Side chain changes in a minibinder against a Bacillaceae pathogenicity locus protein

Target sequence: MAVFQEAPSIGPSLAEKIVNDLEIYDLNTMKNKKGGELFDQLEKQLGVWTDPCVEDQIRCLIYYANNPQSRKRWFDFTQERKAYRIKYGYPDSRPAKAWYEINES

Starting binder sequence: MNYELYLRAVIRQVEENYERYLSAIRNGTDDEAEVAVHWAIFLFEQLAEAYGLFLEHTPENREELNRRVARQFRRIAELFEAYARRLQ

Folding the sequences together gives this model.
């Protein structure tokens, strides 16, 4: 998706989900988002829990929106995400079905 | 949680991505290689977690899965070795 193509570590698949499932169309809207909350919203919209590095990519995009000269990649946010989830966990409403349970082939 | 299904899914992720990550490390730009080695680190962590959970909760059907897990850890180690060679 061309909307976020300048951002490091964001691929077309995740960009499409941000546009289509979260209805976010520009970096200015991303600036005020919180990565853990946005990831939880994405999982709720998708109906499945997903790989934790998707949250790292979301955190990377939010950071880029606030720091347009940043060259940080998704893996630069892994420790931040791990610390956040140790402290706050996931919502009680987190989808029970995992991505690997729907792609059984 | 279905621990066997999780382990099999992570094994499959290594199998499906190994050649692509190896190619990125050997033939890609510095950035592409660094991204690929970090995906390898992620898969290493996932495989270790999935295997640990499997061993703790699913004592049967071990032989086939144990051999496949060992093979994936060897593949991941090969990715790390390829990256180390690139840095020389």
């Amino acid at each position: 998706m061309a909307v976020f193509q300048e951002a490091p570590s964001i691929g077309p698949s995740l960009a499409e989900k941000i546009v289509n499932d979260l209805e976010i169309y520009d970096l200015n809207t991303m600036k005020n988002k919180k990565g853990g909350e946005l990831f939880d919203q994405l999982e709720k919209q998708l109906g499945v829990w997903t790989d934790p590095c998707v949250e790292d990519q979301i955190r990377c995009l939010i950071y880029y929106a606030n720091n347009p000269q940043s060259r940080k990649r998704w893996f630069d946010f892994t420790q931040e995400r791990k610390a956040y989830r140790i402290k706050y966990g996931y919502p009680d409403s987190r989808p029970a079905k995992a991505w690997y349970e729907i792609n059984e082939s | 949680m279905n621990y066997e299904l999780y382990l099999r899914a992570v094994i499959r992720q290594v199998e499906e991505n190994y050649e692509r990550y190896l190619s990125a490390i050997r033939n890609g730009t510095d950035d592409e290689a660094e991204v690929a080695v970090h995906w390898a680190i992620f898969l290493f962590e996932q495989l270790a977690e999935a295997y640990g959970l499997f061993l703790e909760h699913t004592p049967e059907n071990r032989e086939e899965l144990n051999r496949r897990v060992a093979r994936q850890f060897r593949r991941i180690a090969e990715l790390f070795e390829a990256y180390a060679r690139r840095l020389q």

The target is a pathogenicity locus protein from Bacillaceae, possibly a single domain of it, and the binder has 88 residues. At the start, binder helix 1 lies against target W99, Y100 and E101. Helix 2 covers target D51, P52, C53, W74 and F75, and forms salt bridges with R73 and K82. All structures and binding effects here are computed, and would need experiments to confirm them.

1. The first variant combines A9F, R12V and H38K. Binder A9 rests on target Y100, R12 has no consistent partner, and H38 lies against target W74 and F75. By the model's reckoning, it binds more weakly than the starting design. No reliable bound arrangement emerges, so the contacts cannot tell us which change is responsible.

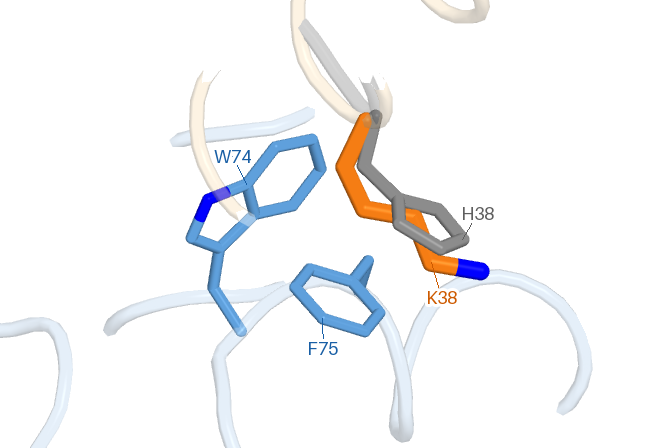
H38K near target W74 and F75, with the variant laid onto the earlier design's pose, the old side chain gray, the new one orange and target residues blue. Only one of the repeated predictions is pictured each time, with dashes for its possible hydrogen bonds; the text goes by what most predictions agree on, which may be fewer bonds.

2. Q13R changes a helix 1 glutamine that touches target W99. Predicted binding is stronger, and this becomes the best design so far. The arginine keeps the W99 contact and adds a salt bridge to target D51, probably because it is long enough to lie along the ring while delivering a positive charge to the acid.

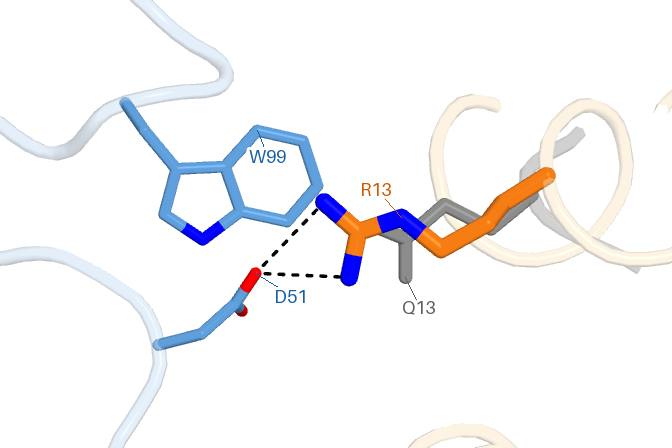
Q13R with target D51 and W99.

3. M1Q and R13E change the first residue, which only grazes target W49, Y100 and E101, and the arginine paired with D51. The prediction is strongly unfavorable, so R13 stays. The model cannot place this variant with confidence. Repulsion between E13 and target D51 is a likely cause, though M1Q is not tested separately.

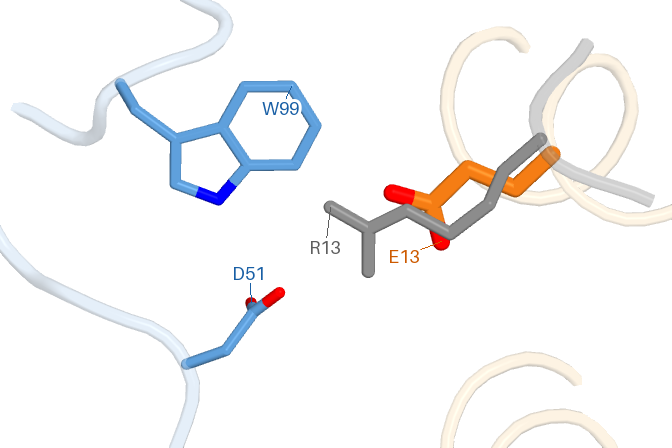
R13E with target D51 and W99.

4. Next come L5V, Y6A and Q46Y. Binder L5 contacts target Y100, E101 and E104, Y6 leans on Y100, and Q46 hydrogen bonds to D51. The model rates this a weaker binder than the best design so far, and it is dropped. Its placement is uncertain. Smaller side chains may leave target Y100 poorly covered, or the new tyrosine may fit badly beside D51.

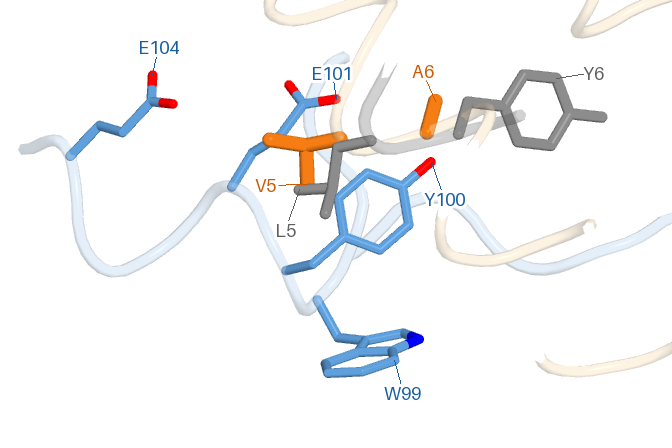
L5V and Y6A with target W99, Y100, E101 and E104.

5. F42Y adds a hydroxyl to a helix 2 ring that sits on target D51, P52 and C53. The variant is predicted to bind more strongly, and the change is kept. Y42 hydrogen bonds to target D51 and the C53 backbone while touching D51, C53 and W74, although binder L5 loses target E104. Tyrosine seems to suit a spot that offers both a packing surface and polar partners.

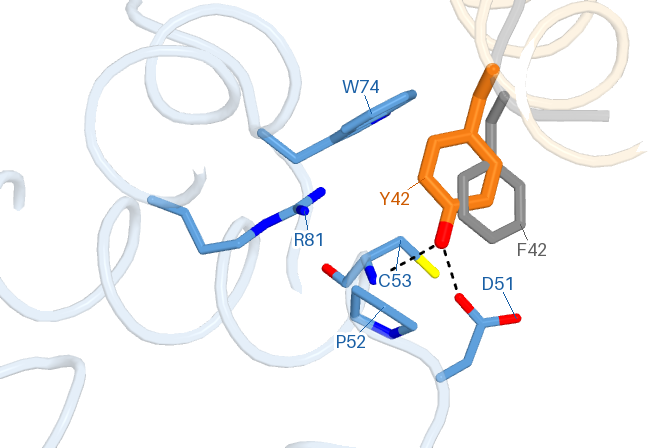
F42Y with target D51, P52, C53, W74 and R81.

6. E34K and E45T remove two helix 2 acids. E34 pairs with target R73 and touches F75, while E45 pairs with target K82. The computed effect is unfavorable, and both glutamates stay. K34 puts a positive charge beside R73, T45 has no lasting contact, and Y42 loses its bond to the target backbone. New packing elsewhere, including binder W39 on target Q57, apparently cannot compensate.

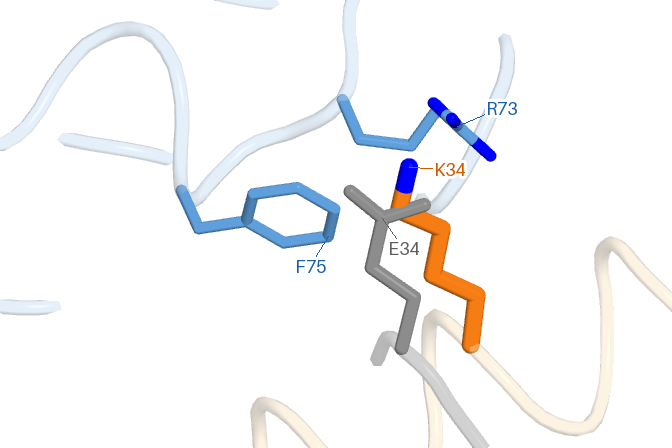
E34K with target R73 and F75.

7. Q46E turns the amide that hydrogen bonds to target D51 into an acid. By the model's estimate, this is a much weaker binder, so Q46 stays. E46 sits close to D51, and binder Y42 loses both its C53 backbone bond and its W74 contact. Since the side chain hardly changes shape, charge repulsion is the likely explanation.

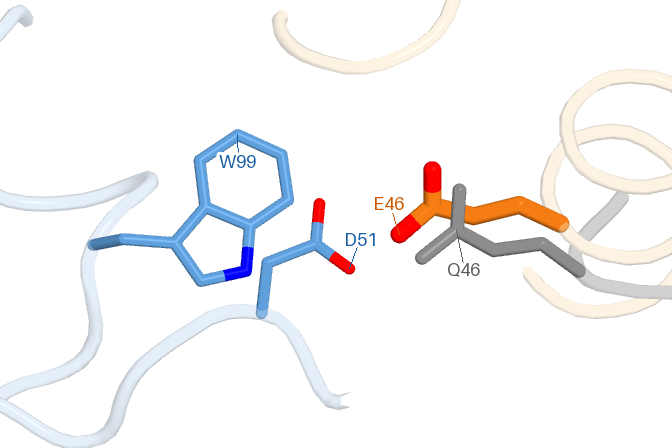
Q46E with target D51 and W99.

8. M1P, D31E and V35E come together. Binder M1 brushes target Y100, D31 forms a salt bridge with R73, and V35 only skims R73, W74 and F75. Modelled binding is stronger, and all three are carried forward. P1 remains marginal, E31 pairs with target R71 and makes a backbone hydrogen bond with R73, and E35 hydrogen bonds to W74. The acids plausibly suit this basic patch, but no single change can take the credit.

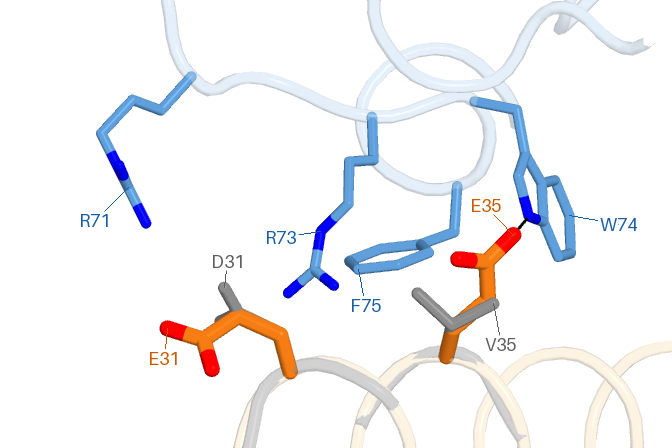
V35E and D31E with target R71, R73, W74 and F75.

9. Y6W and H38K alter a tyrosine now lying on target W99 and Y100, and the histidine on W74 and F75. The pair is predicted to be strongly unfavorable and is not kept. K38 retains both partners, but W6 touches only Y100. Binder R13 also loses W99, and Y42 loses W74 and its C53 backbone bond, suggesting a disturbance across both helices.

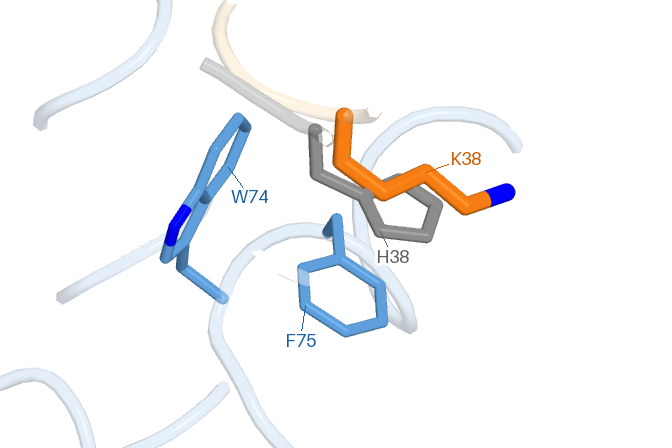
H38K with target W74 and F75.

10. Here H38K is paired with A50R, changing the histidine on target W74 and F75 and a helix 2 alanine with no regular contact. The model makes this a far weaker binder than the best design so far, which stands. There is no dependable pose to explain why.

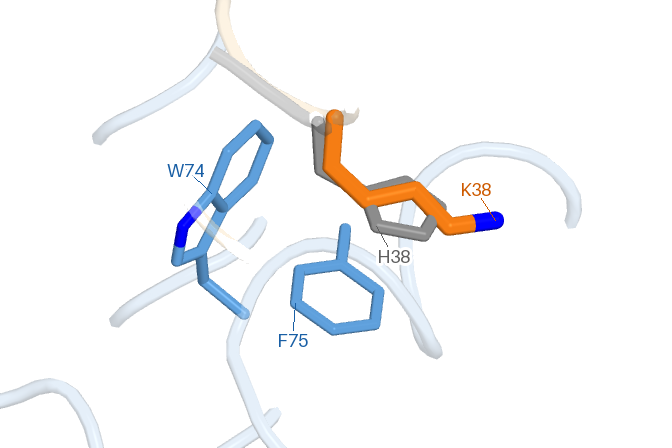
H38K beside target W74 and F75.

11. Y6W alone enlarges the ring that contacts target W99 and Y100. The variant is expected to bind much less strongly and is set aside. W6 keeps only Y100, binder A9 and R13 lose W99, and Y42 loses W74. In this background, the larger ring seems to disrupt other packing without gaining a partner.

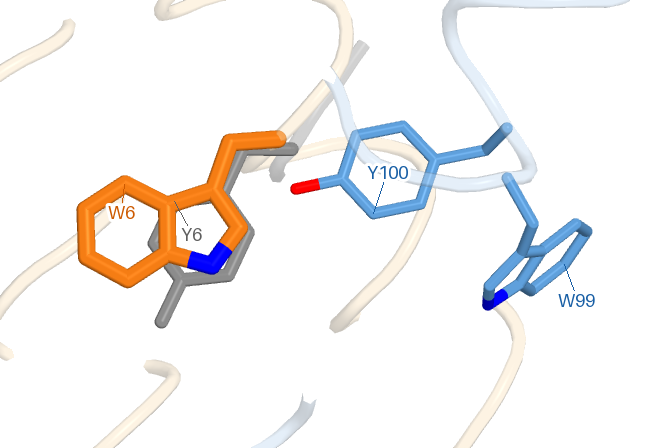
Y6W with target W99 and Y100.

12. H38K alone replaces the histidine against target W74 and F75. The predicted effect is about neutral, and H38 stays. Lysine touches the same rings, presumably through its hydrocarbon stretch, and binder Q46 gains a hydrogen bond to target D51. H38K by itself therefore does not account for the losses in variants 9 and 10.

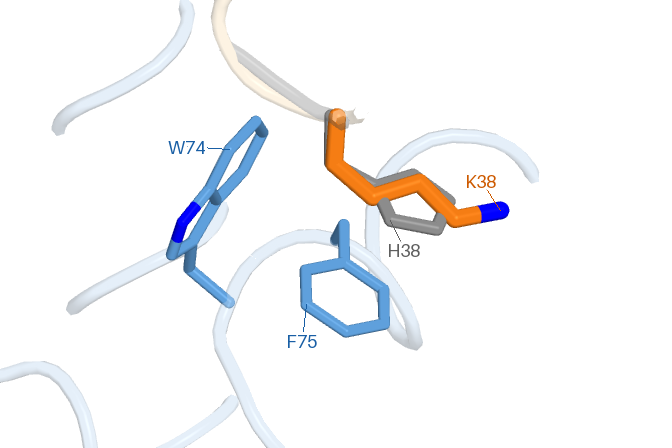
H38K and the target rings W74 and F75.

13. Y6W and A50R are now combined, replacing the tyrosine on target W99 and Y100 and the alanine that lacks a steady partner. By the model's reckoning, this is a stronger binder, and both changes are kept. W6 lies against target W49, Y100 and E101 and hydrogen bonds to E101. R50 forms a salt bridge with target D51 and a hydrogen bond to Y100, and binder N2 gains a backbone hydrogen bond with E101. In exchange, binder A9 and R13 leave W99, and Y42 gives up its bond to D51. Y6W alone is predicted to be very costly, so R50 may favor an arrangement in which the tryptophan fits.

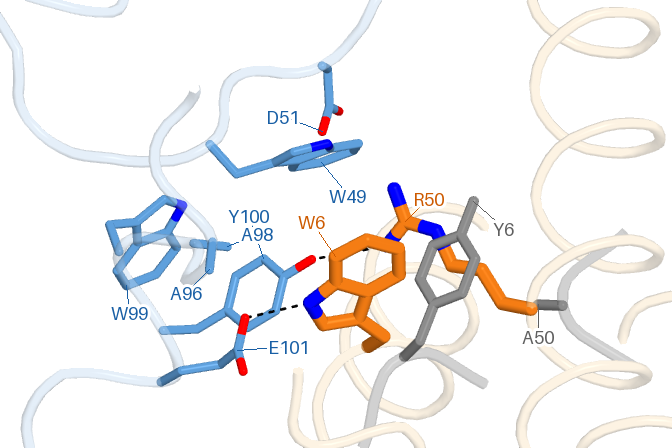
Y6W and A50R with target W49, D51, W99, Y100 and E101.

14. W6M replaces the indole that contacts target W49, Y100 and E101. Computed binding is weaker than for the best design so far, so W6 stays. Methionine only grazes Y100 and E101, and binder E35 loses target F75. A flexible chain probably cannot replace the broad ring and its hydrogen bond donor.

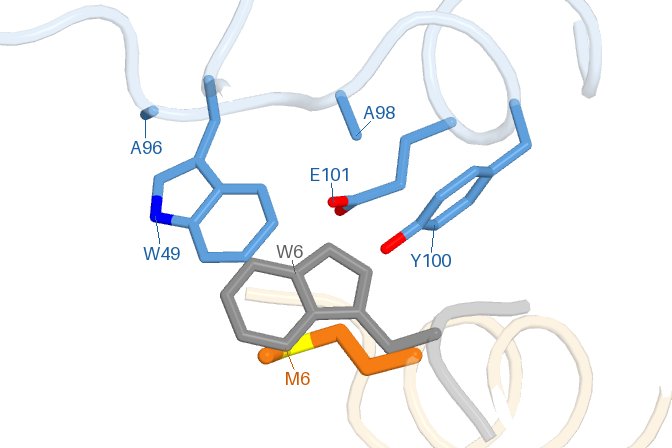
W6M with target W49, A96, A98, Y100 and E101.

15. A9P and E34D change a helix 1 alanine on target Y100 and the glutamate on R73 and F75. The prediction is strongly unfavorable, and neither is kept. P9 still touches Y100, and D34 keeps the salt bridge but loses F75. Binder N2 and W6 both lose their hydrogen bonds to target E101. Proline may distort helix 1, and the shorter acid may add to the cost.

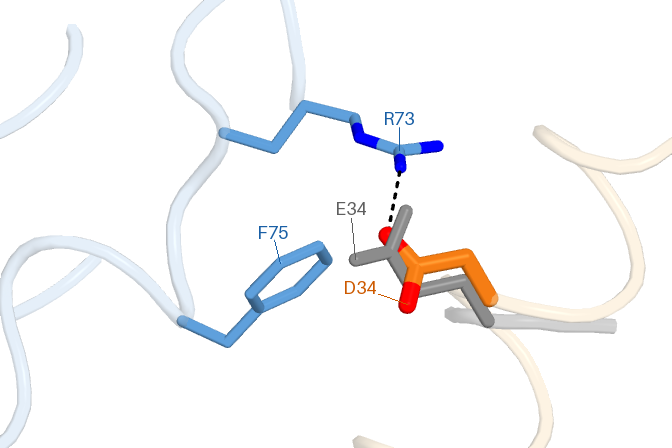
E34D with target R73 and F75.

16. H38R and R50H change the histidine on target W74 and F75 and the arginine bonded to D51 and Y100. The model finds a much weaker binder, and the variant is dropped. R38 touches only F75 and H50 makes no stable contact, although binder Y42 regains D51. Histidine at 50 probably lacks the reach and charge of arginine, but H38R may contribute too.

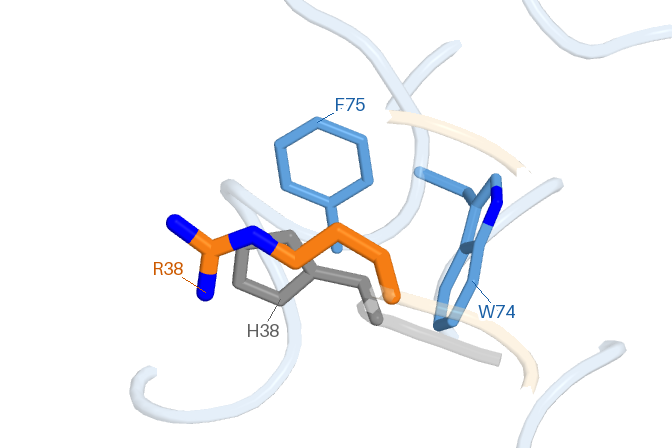
H38R with target W74 and F75.

17. E35K reverses the charge of a residue that now pairs with target R73, hydrogen bonds to W74 and touches F75. Predicted binding falls sharply, so E35 stays. The model settles on no trustworthy pose, but replacing a salt bridge with repulsion from R73 is a reasonable explanation.

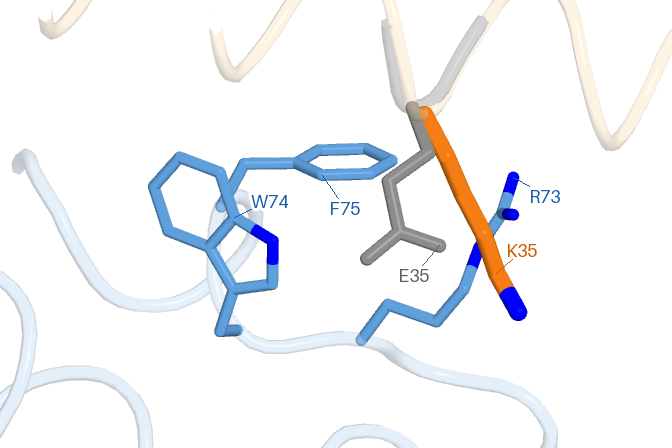
E35K with target R73, W74 and F75, the variant laid onto the earlier design's pose.

18. R50Q puts a neutral amide in place of the arginine that links target D51 and Y100. The computed effect is strongly unfavorable, and R50 stays. Q50 holds neither partner, while binder N2 loses its packing on E101 and E35 loses F75. This single change supports the idea that position 50 needs arginine's length, its charge or both.

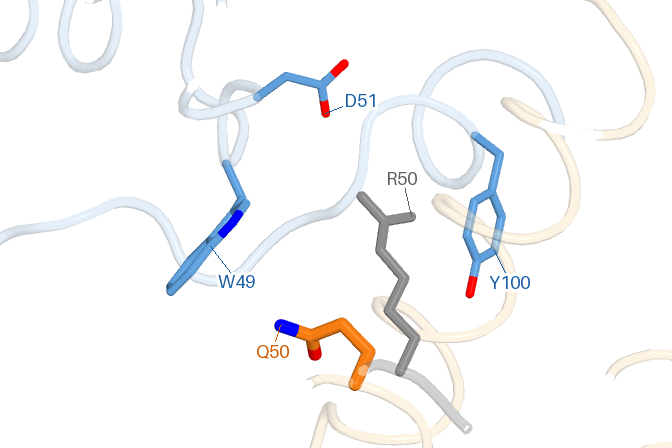
R50Q with target W49, D51 and Y100.

The best design overall is variant 13, which carries M1P, Y6W, Q13R, D31E, V35E, F42Y and A50R. It is predicted to bind far better than the start, and its interface is modelled with confidence.

Final sequence: PNYELWLRAVIRRVEENYERYLSAIRNGTDEEAEEAVHWAIYLFEQLAERYGLFLEHTPENREELNRRVARQFRRIAELFEAYARRLQ

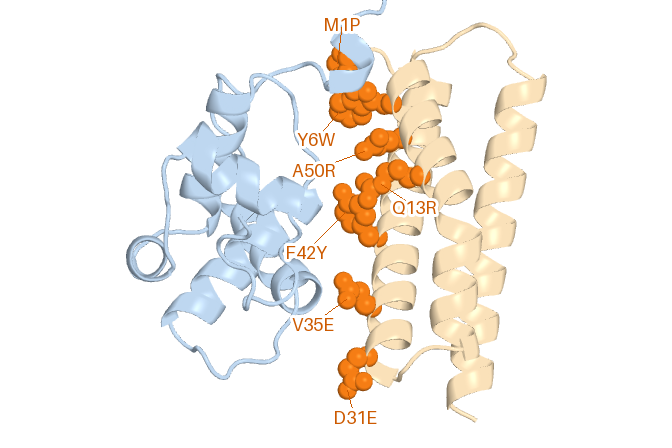
The whole final complex, with the target pale blue, the binder pale orange and side chains that differ from the start as orange spheres.

For this target, the predictions favor matching charge patch by patch. Target D51 is best met by binder R13 and R50, while the region around target R73 takes glutamates at 31, 34 and 35, and target K82 pairs with binder E45. The evidence for 31, 34 and 45 comes only from combined changes.

They also favor rings that can hydrogen bond: Y42 against target C53, and W6 against target W49, Y100 and E101, the latter only in the company of R50. Binder L5 and A9 cover target Y100, and H38 and W39 cover target W74, with lysine tolerated at 38 in the one background where it is tried alone.

The modelled results argue against acids at binder 13 or 46, lysines at 34 or 35, and shorter side chains at 6 or 50. Proline at 9 is also suspect. Check changes in combination as well as singly, because the predicted value of a side chain here can depend on a partner in the other helix.